Target, a nuclear transport factor 2 family protein: MTTTSATPTLVELSRKVAELSDRVRELTDRSEISTLVDAYFLSMDRRRFDSETVASLFTPDVTFDFPVGGSDLSDYAEAFGEVFGWYKFTHHVSGNHIVRLDGDRATLRWNAIMVHVHSDATVTARGLEPGARFDTGGVFEAEAVRTADGWRFRRLVLTDEVGWTNGTPPPAGPAL

Starting nanobody binder, numbered sequentially along its chain: EVQLVESGGGLVQAGGSLRLSCVASGIIISRSIIAWYRQPPGNERDWVATIFLGAPDSADSVKGRFTVSRDNAKNTLYLQMNSLEPEDTATYYCWDFKHRIWGQGTLVTVSS

Predicted starting complex, target first:
């Protein structure tokens, strides 16, 4: 005597494989999108604003809504190269990623803690102690899309939600 | 098109006060880094004050006397200048970091 509960049919197994494949795809997409966030933050700390790095992070039509840098890719390298030139080094840390996945599109938000150690020129000009910092915190919102080469940002926003600063900011502008 | 227009300059006696305005169009001040600079007669432009991600900061020469602020509803940056000294005589400019745009300036003359 046999029961159907002890021996799954080929149809039942095929259905479970399809379900597991869909779940794996969703988990993989969420992981890749979270990695995209951290790759973006790492690119800023490494000062990587070249076309190859840009293409690995953004769609060609990406837009930025930030207080610094450009609004799109047309002046991305120049604008962010200048901004990060204010500092000896930076650490951008992301956390609390929330991803809303919808097929080949995603919306997401994360908290950011952004540490900026002033350049020696700023330390001297402002009479600061060596190692002086300007730290900021805030919330990013973004849209990402799946492309043939992986997930890419299409829109990034630094929101006004829960923003803070600590320390002496750089004198933003033509310093000379 | 991004445009910055300064106003509020004029002649003031030493020890007096003025408030400068910088009205922006084509940008949103609450999402911008906009600074005040000044150019004394015969000299280069000097940084005065900035609001950077909500953090005001100013040059040591004006600290305690000048205060930068903004009104997001009017899309306007302000510079409140108190205890003015003849050395504060200059043309005052606002500058938007993102777009690299200067205003046309407003002249402040402080008489002794």
């Amino acid at each position: 005597m046999t029961t159907t509960s002890a021996t799954p049919t080929l149809v039942e197994l095929s259905r479970k494989v399809a379900e597991l494949s869909d779940r794996v795809r969703e988990l993989t997409d969420r992981s890749e999108i979270s990695t995209l966030v951290d790759a973006y933050f790492l690119s800023m700390d490494r000062r990587r604003f070249d076309s190859e790095t840009v293409a690995s992070l953004f769609t060609p039509d990406v837009t930025f809504d930030f207080p610094v840098g450009g609004s799109d890719l047309s002046d991305y390298a120049e604008a962010f190269g200048e901004v990060f030139g204010w500092y000896k080094f930076t650490h951008h840390v992301s956390g609390n990623h929330i991803v809303r996945l919808d097929g080949d599109r995603a919306t997401l938000r994360w908290n950011a803690i952004m540490v900026h150690v002033h350049s020696d020129a700023t330390v001297t000009a402002r009479g600061l102690e060596p190692g002086a910092r300007f730290d900021t915190g805030g919330v990013f919102e973004a849209e990402a899309v799946r492309t043939a080469d992986g997930w890419r940002f299409r829109r990034l926003v630094l929101t006004d939600e829960v923003g803070w600063t600590n320390g002496t900011p750089p004198p933003a502008g033509p310093a000379l | 098109e991004v445009q910055l227009v300064e106003s509020g300059g004029g002649l003031v006696q030493a020890g007096g006060s003025l408030r400068l305005s910088c009205v922006a169009s084509g940008i949103i001040i609450s999402r911008s880094i906009i600074a005040w600079y000044r150019q004394p007669p015969g000299n280069e432009r000097d940084w005065v004050a900035t609001i950077f991600l909500g953090a005001p900061d100013s040059a040591d020469s004006v600290k305690g006397r000048f205060t930068v602020s903004r009104d997001n509803a009017k899309n306007t940056l302000y510079l409140q200048m108190n205890s003015l000294e003849p050395e504060d005589t200059a043309t005052y400019y606002c500058w938007d970091f993102k777009h690299r745009i200067w205003g046309q300036g407003t002249l402040v003359t402080v008489s002794s």

All structures here are models, and every effect on binding is predicted from them rather than measured.

Design 1 makes T50M, L53G and S58Y in CDR2 and R100G in CDR3, and predicted affinity is lower than for the starting nanobody. Originally, binder Arg100 forms a salt bridge with Glu82 on a target helix, binder Leu53 grazes the target, and positions 50 and 58 make no lasting contact. Glycine cannot keep that bridge, which may matter, but the variant cannot be placed reliably on the target. The starting sequence stays.

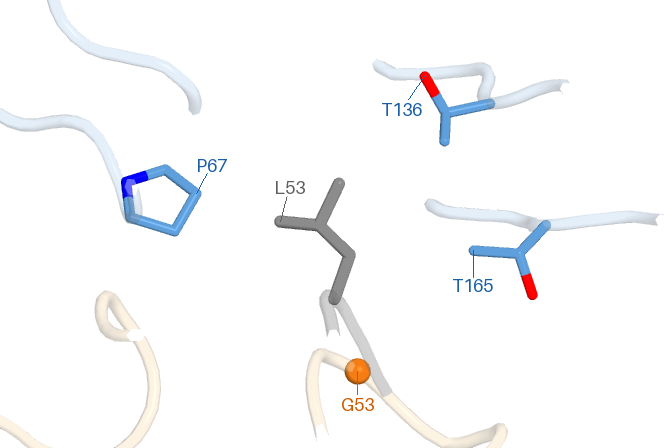
L53G overlaid on the earlier pose near target Pro67, Thr136 and Thr165, with the old side chain gray, the new residue orange and target residues blue. In every panel, a dashed line is a polar contact in that particular model; the text follows the consensus of the predictions, so the two can differ.

Design 2 pairs L53Y with R100K, for a predicted gain. Leu53 only brushes target Pro67 and Thr136, whereas the larger Tyr53 rests against Leu158 on a target strand. Binder Lys100 preserves the positive charge and the salt bridge to target Glu82. Fuller packing at position 53 is a plausible cause, although the substitutions are not separated. This becomes the best design so far.

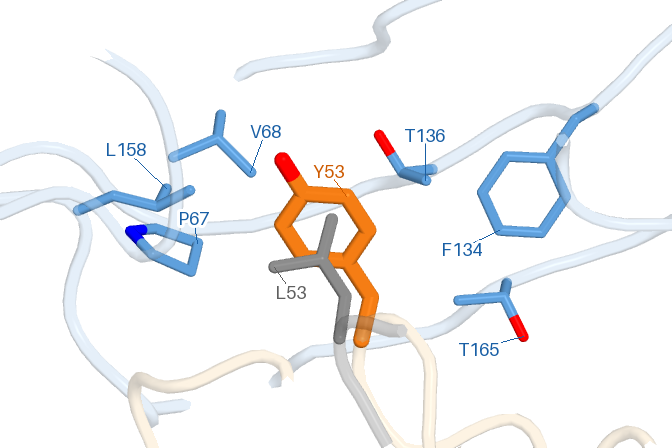
L53Y with target Pro67, Thr136, Leu158 and Thr165.

Design 3 tries S32G in CDR1 and F52Y in CDR2, and predicted affinity is lower. Tyr52 keeps the phenylalanine's contact with target Phe134 and adds Pro169 and Pro170. Binder position 32 remains marginal, but its neighbour Ile33 loses its packing against target Pro67. Glycine may loosen CDR1, or the added hydroxyl may suit a nonpolar patch poorly. Neither is kept.

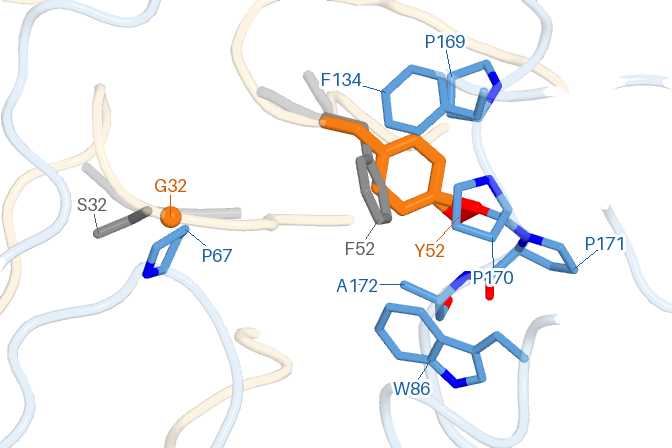
F52Y and S32G with target Pro67, Phe134, Pro169 and Pro170.

Design 4 combines S30Y, S32Y, F52I and K98I, and the result is a predicted loss. In CDR3, Lys98 hydrogen-bonds to the backbone of target Phe64 and Phe66 and lies along the adjoining loop. An isoleucine side chain cannot donate such bonds, and Ile98 meets target Ala79 instead. Tyr30 likewise gives up the serine's hydrogen bond to target Asp160. Ile52 still reaches target Phe134 and Tyr32 now covers target Gly69 and Gly70, apparently without compensating.

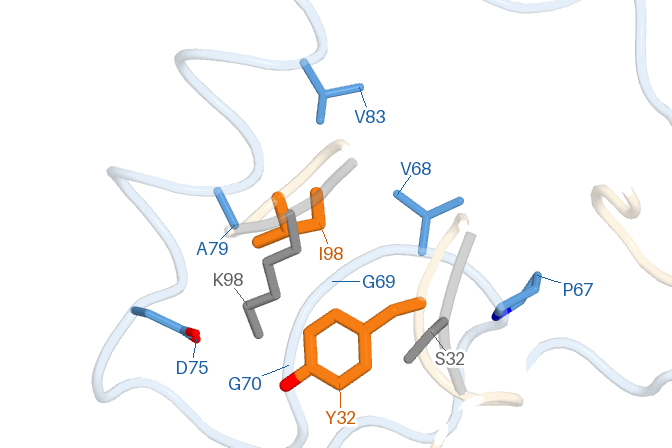
K98I and S32Y, with the old binder overlaid on the new pose, near target Pro67, Gly69, Gly70 and Ala79.

With I33A, A55G, D57Y and K98D, design 5 has far lower predicted affinity. No dependable pose emerges, so we can reason only from what is removed. Binder Ile33 and Ala55, which touch target Pro67 and Thr165 respectively, both shrink. Binder Asp57 loses the charge that pairs with target Arg126, and position 98 turns negative, a poor match for backbone carbonyl oxygens.

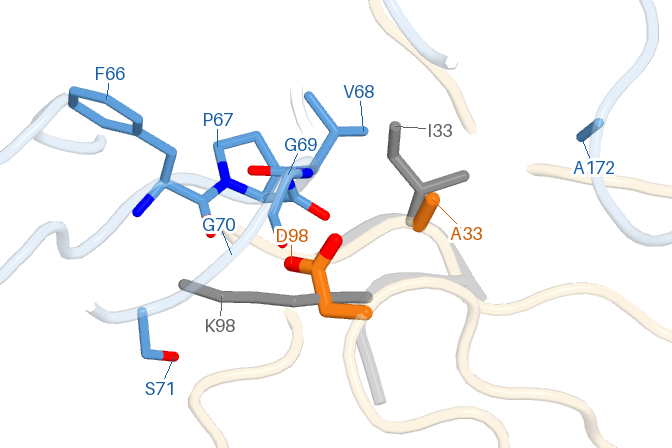
K98D and I33A overlaid on the earlier pose near target Phe66, Pro67, Val68 and Ser71.

Design 6 carries S32G, F52Y, D57I and F97G, and the predicted loss is large. Its placement is uncertain too. Beyond repeating design 3, it removes the acidic partner of target Arg126 and the CDR3 ring that sits against target Val68, Trp86 and Ala172. Either removal could deepen the loss.

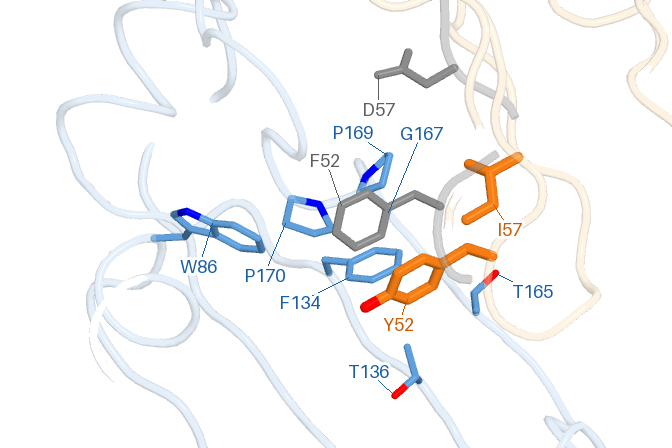
F52Y and D57I with target Phe134, Thr165, Pro169 and Pro170.

Design 7 introduces S30R, P56T, S58Y and F97H, and predicted affinity is higher. Arg30 turns a hydrogen bond with target Asp160 into a salt bridge. His97, smaller and more polar than phenylalanine, still holds a flat ring against target Trp86 and Ala172. Binder Thr56 hardly reaches the target, and Tyr58 has no stable contact. Nearby, binder Arg31 gains hydrogen bonds to the backbone of target Asp65 and Leu158. Firmer anchoring of CDR1 may explain the gain, but no substitution is isolated. All four are carried forward.

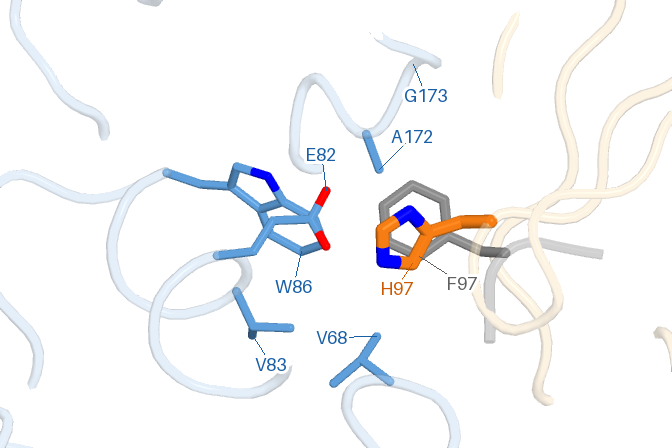
F97H with target Val68, Trp86 and Ala172.

Design 8 makes I33L, F52W, A55G and D57A, giving a large predicted loss. Ala57 retains contact with target Pro169 but cannot bridge to Arg126, and Gly55 lacks the methyl group that nestles against target Phe134 and Pro169. The bulkier Trp52 loses target Val68, while Leu33 loses target Trp86. A weakened CDR2 surface is one reasonable reading, though the blame cannot be divided.

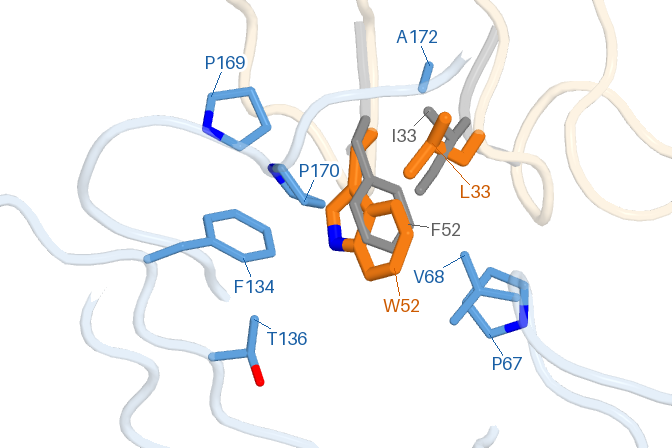
F52W and I33L with target Pro67, Val68, Phe134, Pro170 and Ala172.

In design 9, R31Y and Y53S lower predicted affinity. Tyr31 keeps the arginine's hydrogen bonds to the target backbone and adds packing, but forfeits the salt bridge with target Asp65. The short Ser53 reaches target Thr165 but no longer Pro67, both of which Tyr53 contacts in the best design so far. The extra packing seems not to repay the missing charge, the missing ring at position 53, or both.

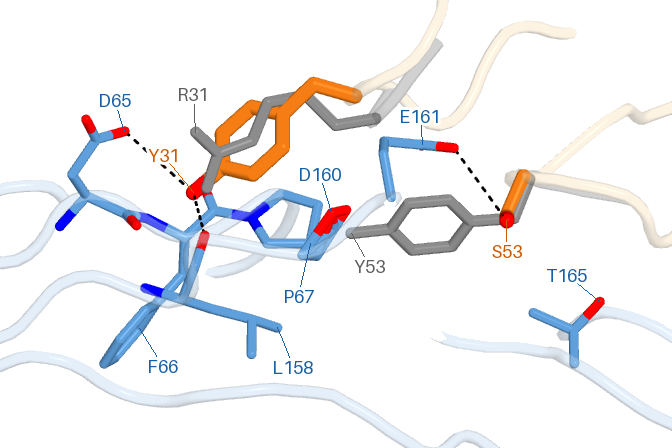
R31Y and Y53S with target Asp65, Pro67, Leu158 and Thr165.

Design 10 tests I33L alone and yields a predicted gain. Leucine keeps the contacts with target Val68, Trp86 and Ala172 and adds Pro170. It is the same size as isoleucine but branches farther from the backbone, a shape that appears to fit this hydrophobic patch better. Binder Lys98 also gains a hydrogen bond to the backbone of target Gly69. The loss in design 8 therefore probably comes from the accompanying substitutions. Leu33 joins the best design so far.

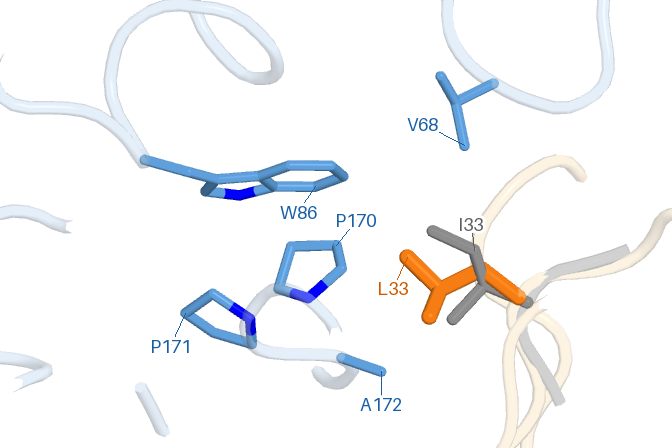
I33L with target Val68, Trp86, Pro170 and Ala172.

Design 11 brings together R30K, T50M, T56Y and H97I, and predicted affinity is much lower. The direct contacts explain little: Lys30 still pairs with target Asp160, Met50 still meets target Pro169, Tyr56 stays peripheral, and Ile97 keeps target Trp86 while trading Val68 for Ala172. Elsewhere, binder Trp47, Phe52 and Gly54 lose contacts with target Arg126, Val68 and Thr165 respectively. The larger CDR2 side chains may be displacing their neighbours.

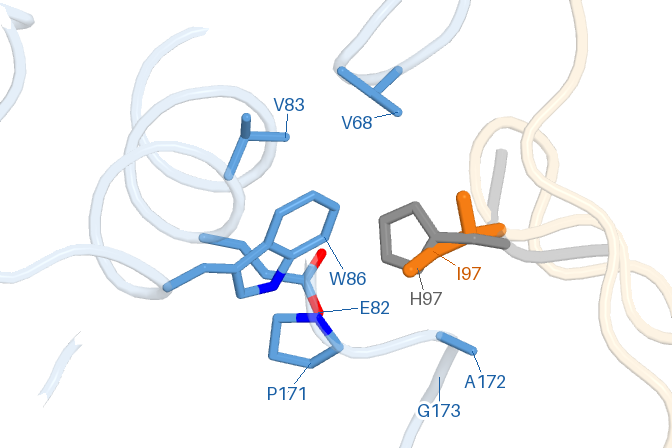
H97I with target Val68, Trp86 and Ala172.

Design 12 has the single substitution R31V, and it brings a predicted loss. Arg31 forms a salt bridge with target Asp65, hydrogen-bonds to the backbone of Asp65 and Leu158, and leans on Pro67. Valine replaces all this with packing against target Asp160. Together with design 9, this suggests that the site rewards a long, positively charged hydrogen-bond donor.

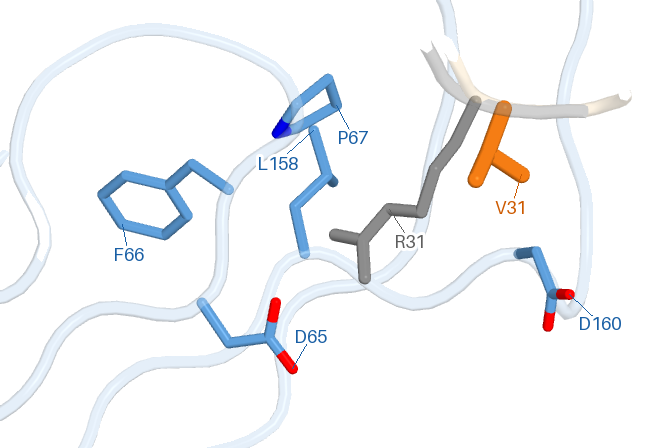
R31V with target Asp65, Pro67, Leu158 and Asp160.

For design 13, with L33V, G54K, D57E and K98Q, predicted affinity is far lower. The shorter Val33 no longer reaches target Trp86, Pro170 or Ala172. Lys54 loses the hydrogen bond from the glycine backbone to target Thr165, and neutral Gln98 merely skims the target loop where lysine bonds to Phe66 and Gly69. Glu57 preserves the bridge to target Arg126, so the other substitutions are the likelier causes.

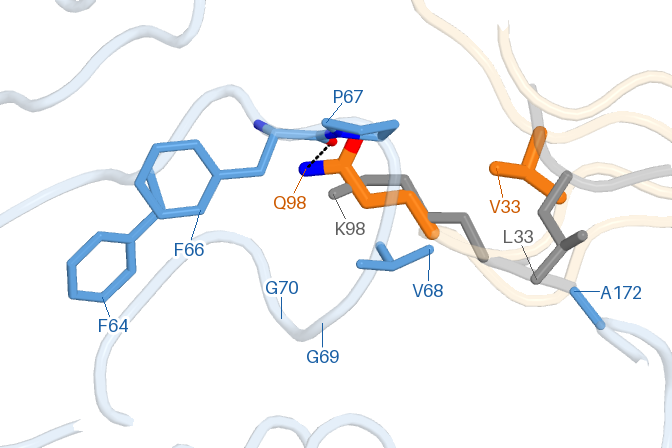
K98Q and L33V with target Phe66, Pro67, Val68, Gly69 and Ala172.

Design 14 changes CDR1 with L33H and A35P, at a predicted loss. Contacts alone do not account for it. His33 keeps the leucine's partners and adds a hydrogen bond to the backbone of target Pro170, and Pro35 settles against target Ala172, although binder Lys98 loses its bond to target Gly69. Burying a polar ring may be costly, or proline may strain the binder's backbone.

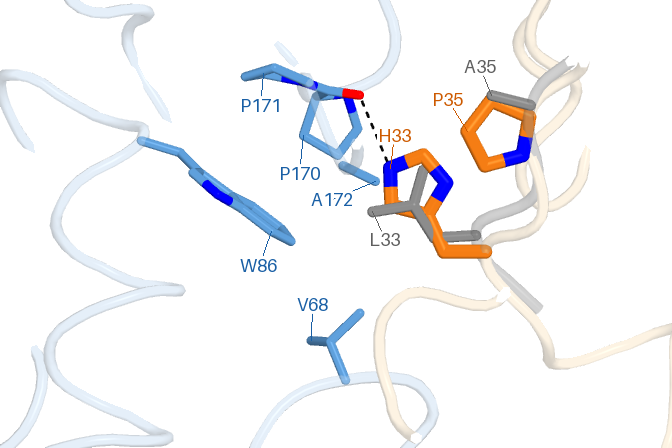
L33H and A35P with target Val68, Trp86, Pro170 and Ala172.

Design 15 applies L33A, T50N, F52V and Y53F, and predicted affinity is lower. Ala33 largely vacates the patch that leucine fills, and Val52 loses the ring's contacts with target Pro67 and Val68. Asn50 gains a hydrogen bond to the backbone of target Pro170, and Phe53 spreads over target Pro67, Phe134, Thr136 and Leu158. The loss of hydrophobic bulk at positions 33 and 52 plausibly outweighs these additions.

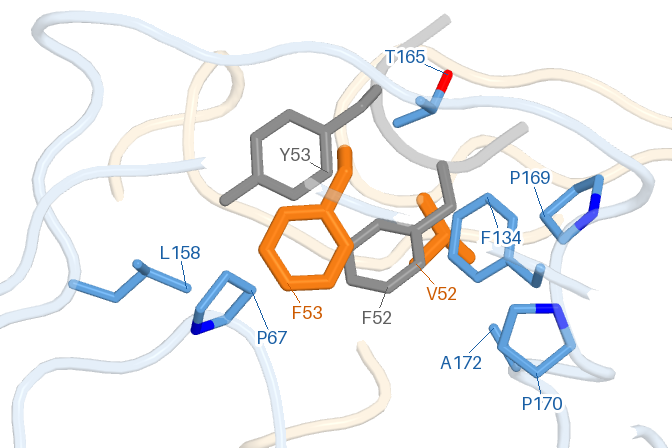
F52V and Y53F with target Pro67, Phe134, Leu158 and Pro170.

Design 16 isolates Y53F, and predicted affinity is essentially unchanged. The ring still lies against target Pro67 and Thr165 and now also meets Val162, so the hydroxyl seems dispensable. The best design so far keeps Tyr53.

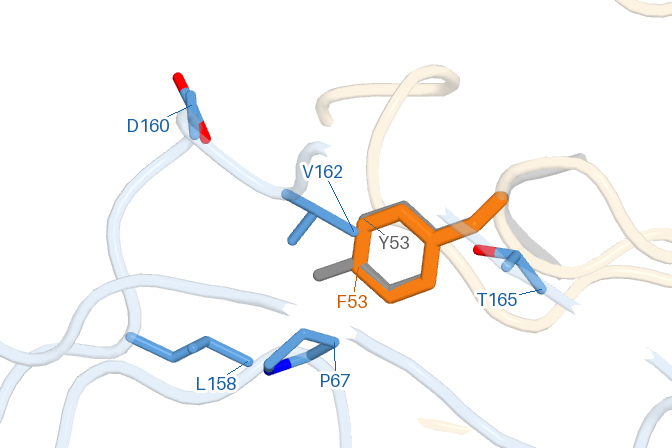
Y53F with target Pro67, Val162 and Thr165.

Design 17 makes R30Y, which leaves predicted affinity about level. The salt bridge to target Asp160 gives way to packing against the same residue, suggesting that charge matters less here than at binder position 31. Arg30 is retained.

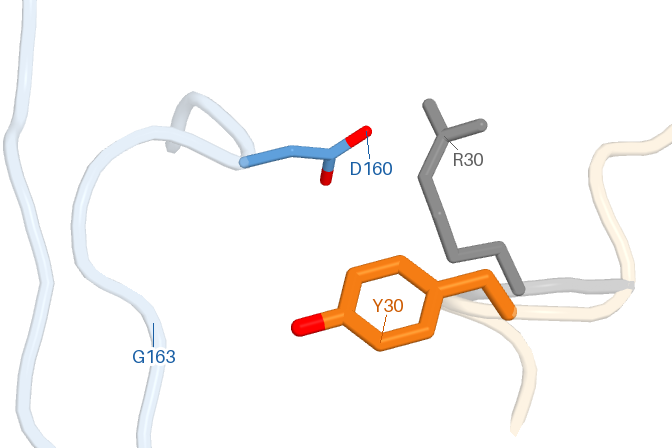
R30Y with target Asp160 and Gly163.

The best overall is design 10, which carries S30R, I33L, L53Y, P56T, S58Y, F97H and R100K. Its interface is modelled with confidence, and its predicted affinity is far higher than that of the starting nanobody.

Final sequence: EVQLVESGGGLVQAGGSLRLSCVASGIIIRRSLIAWYRQPPGNERDWVATIFYGATDYADSVKGRFTVSRDNAKNTLYLQMNSLEPEDTATYYCWDHKHKIWGQGTLVTVSS

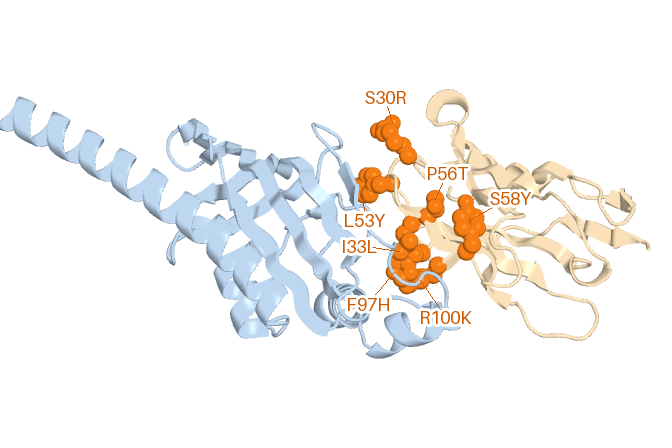
The whole final complex, with the target pale blue, the binder pale orange and the side chains that differ from the start as orange spheres.

Against this target, the predictions favor a binder that fits nonpolar side chains against the target's Pro67 and Val68 loop, its proline-rich stretch from Pro169 to Pro174, and its Trp86 and Phe134. Leucine at binder position 33 has the most direct support. Around it, the favored design places phenylalanine at 52, alanine at 55 and histidine at 97, though these are tested only in combinations. Tyrosine and phenylalanine serve about equally at 53. Binder Trp47, Trp95 and Trp102 add packing but are never varied.

The predictions also favor polar anchors, most clearly binder Arg31 against target Asp65 and the nearby backbone. Less directly, they support Lys98 bonding to the target's loop backbone, Gly54 beside target Thr165, an acid at 57 facing target Arg126, and a base at 100 facing target Glu82. Position 30 accepts arginine or tyrosine.

The changes to avoid are those that accompany predicted losses: shrinking binder position 33, replacing Phe52, removing the charge at 31, 57, 98 or 100, and putting new glycines or proline into the binding loops. Added contacts alone do not ensure a predicted gain, and a useful substitution can be hidden by its companions until it is tried alone.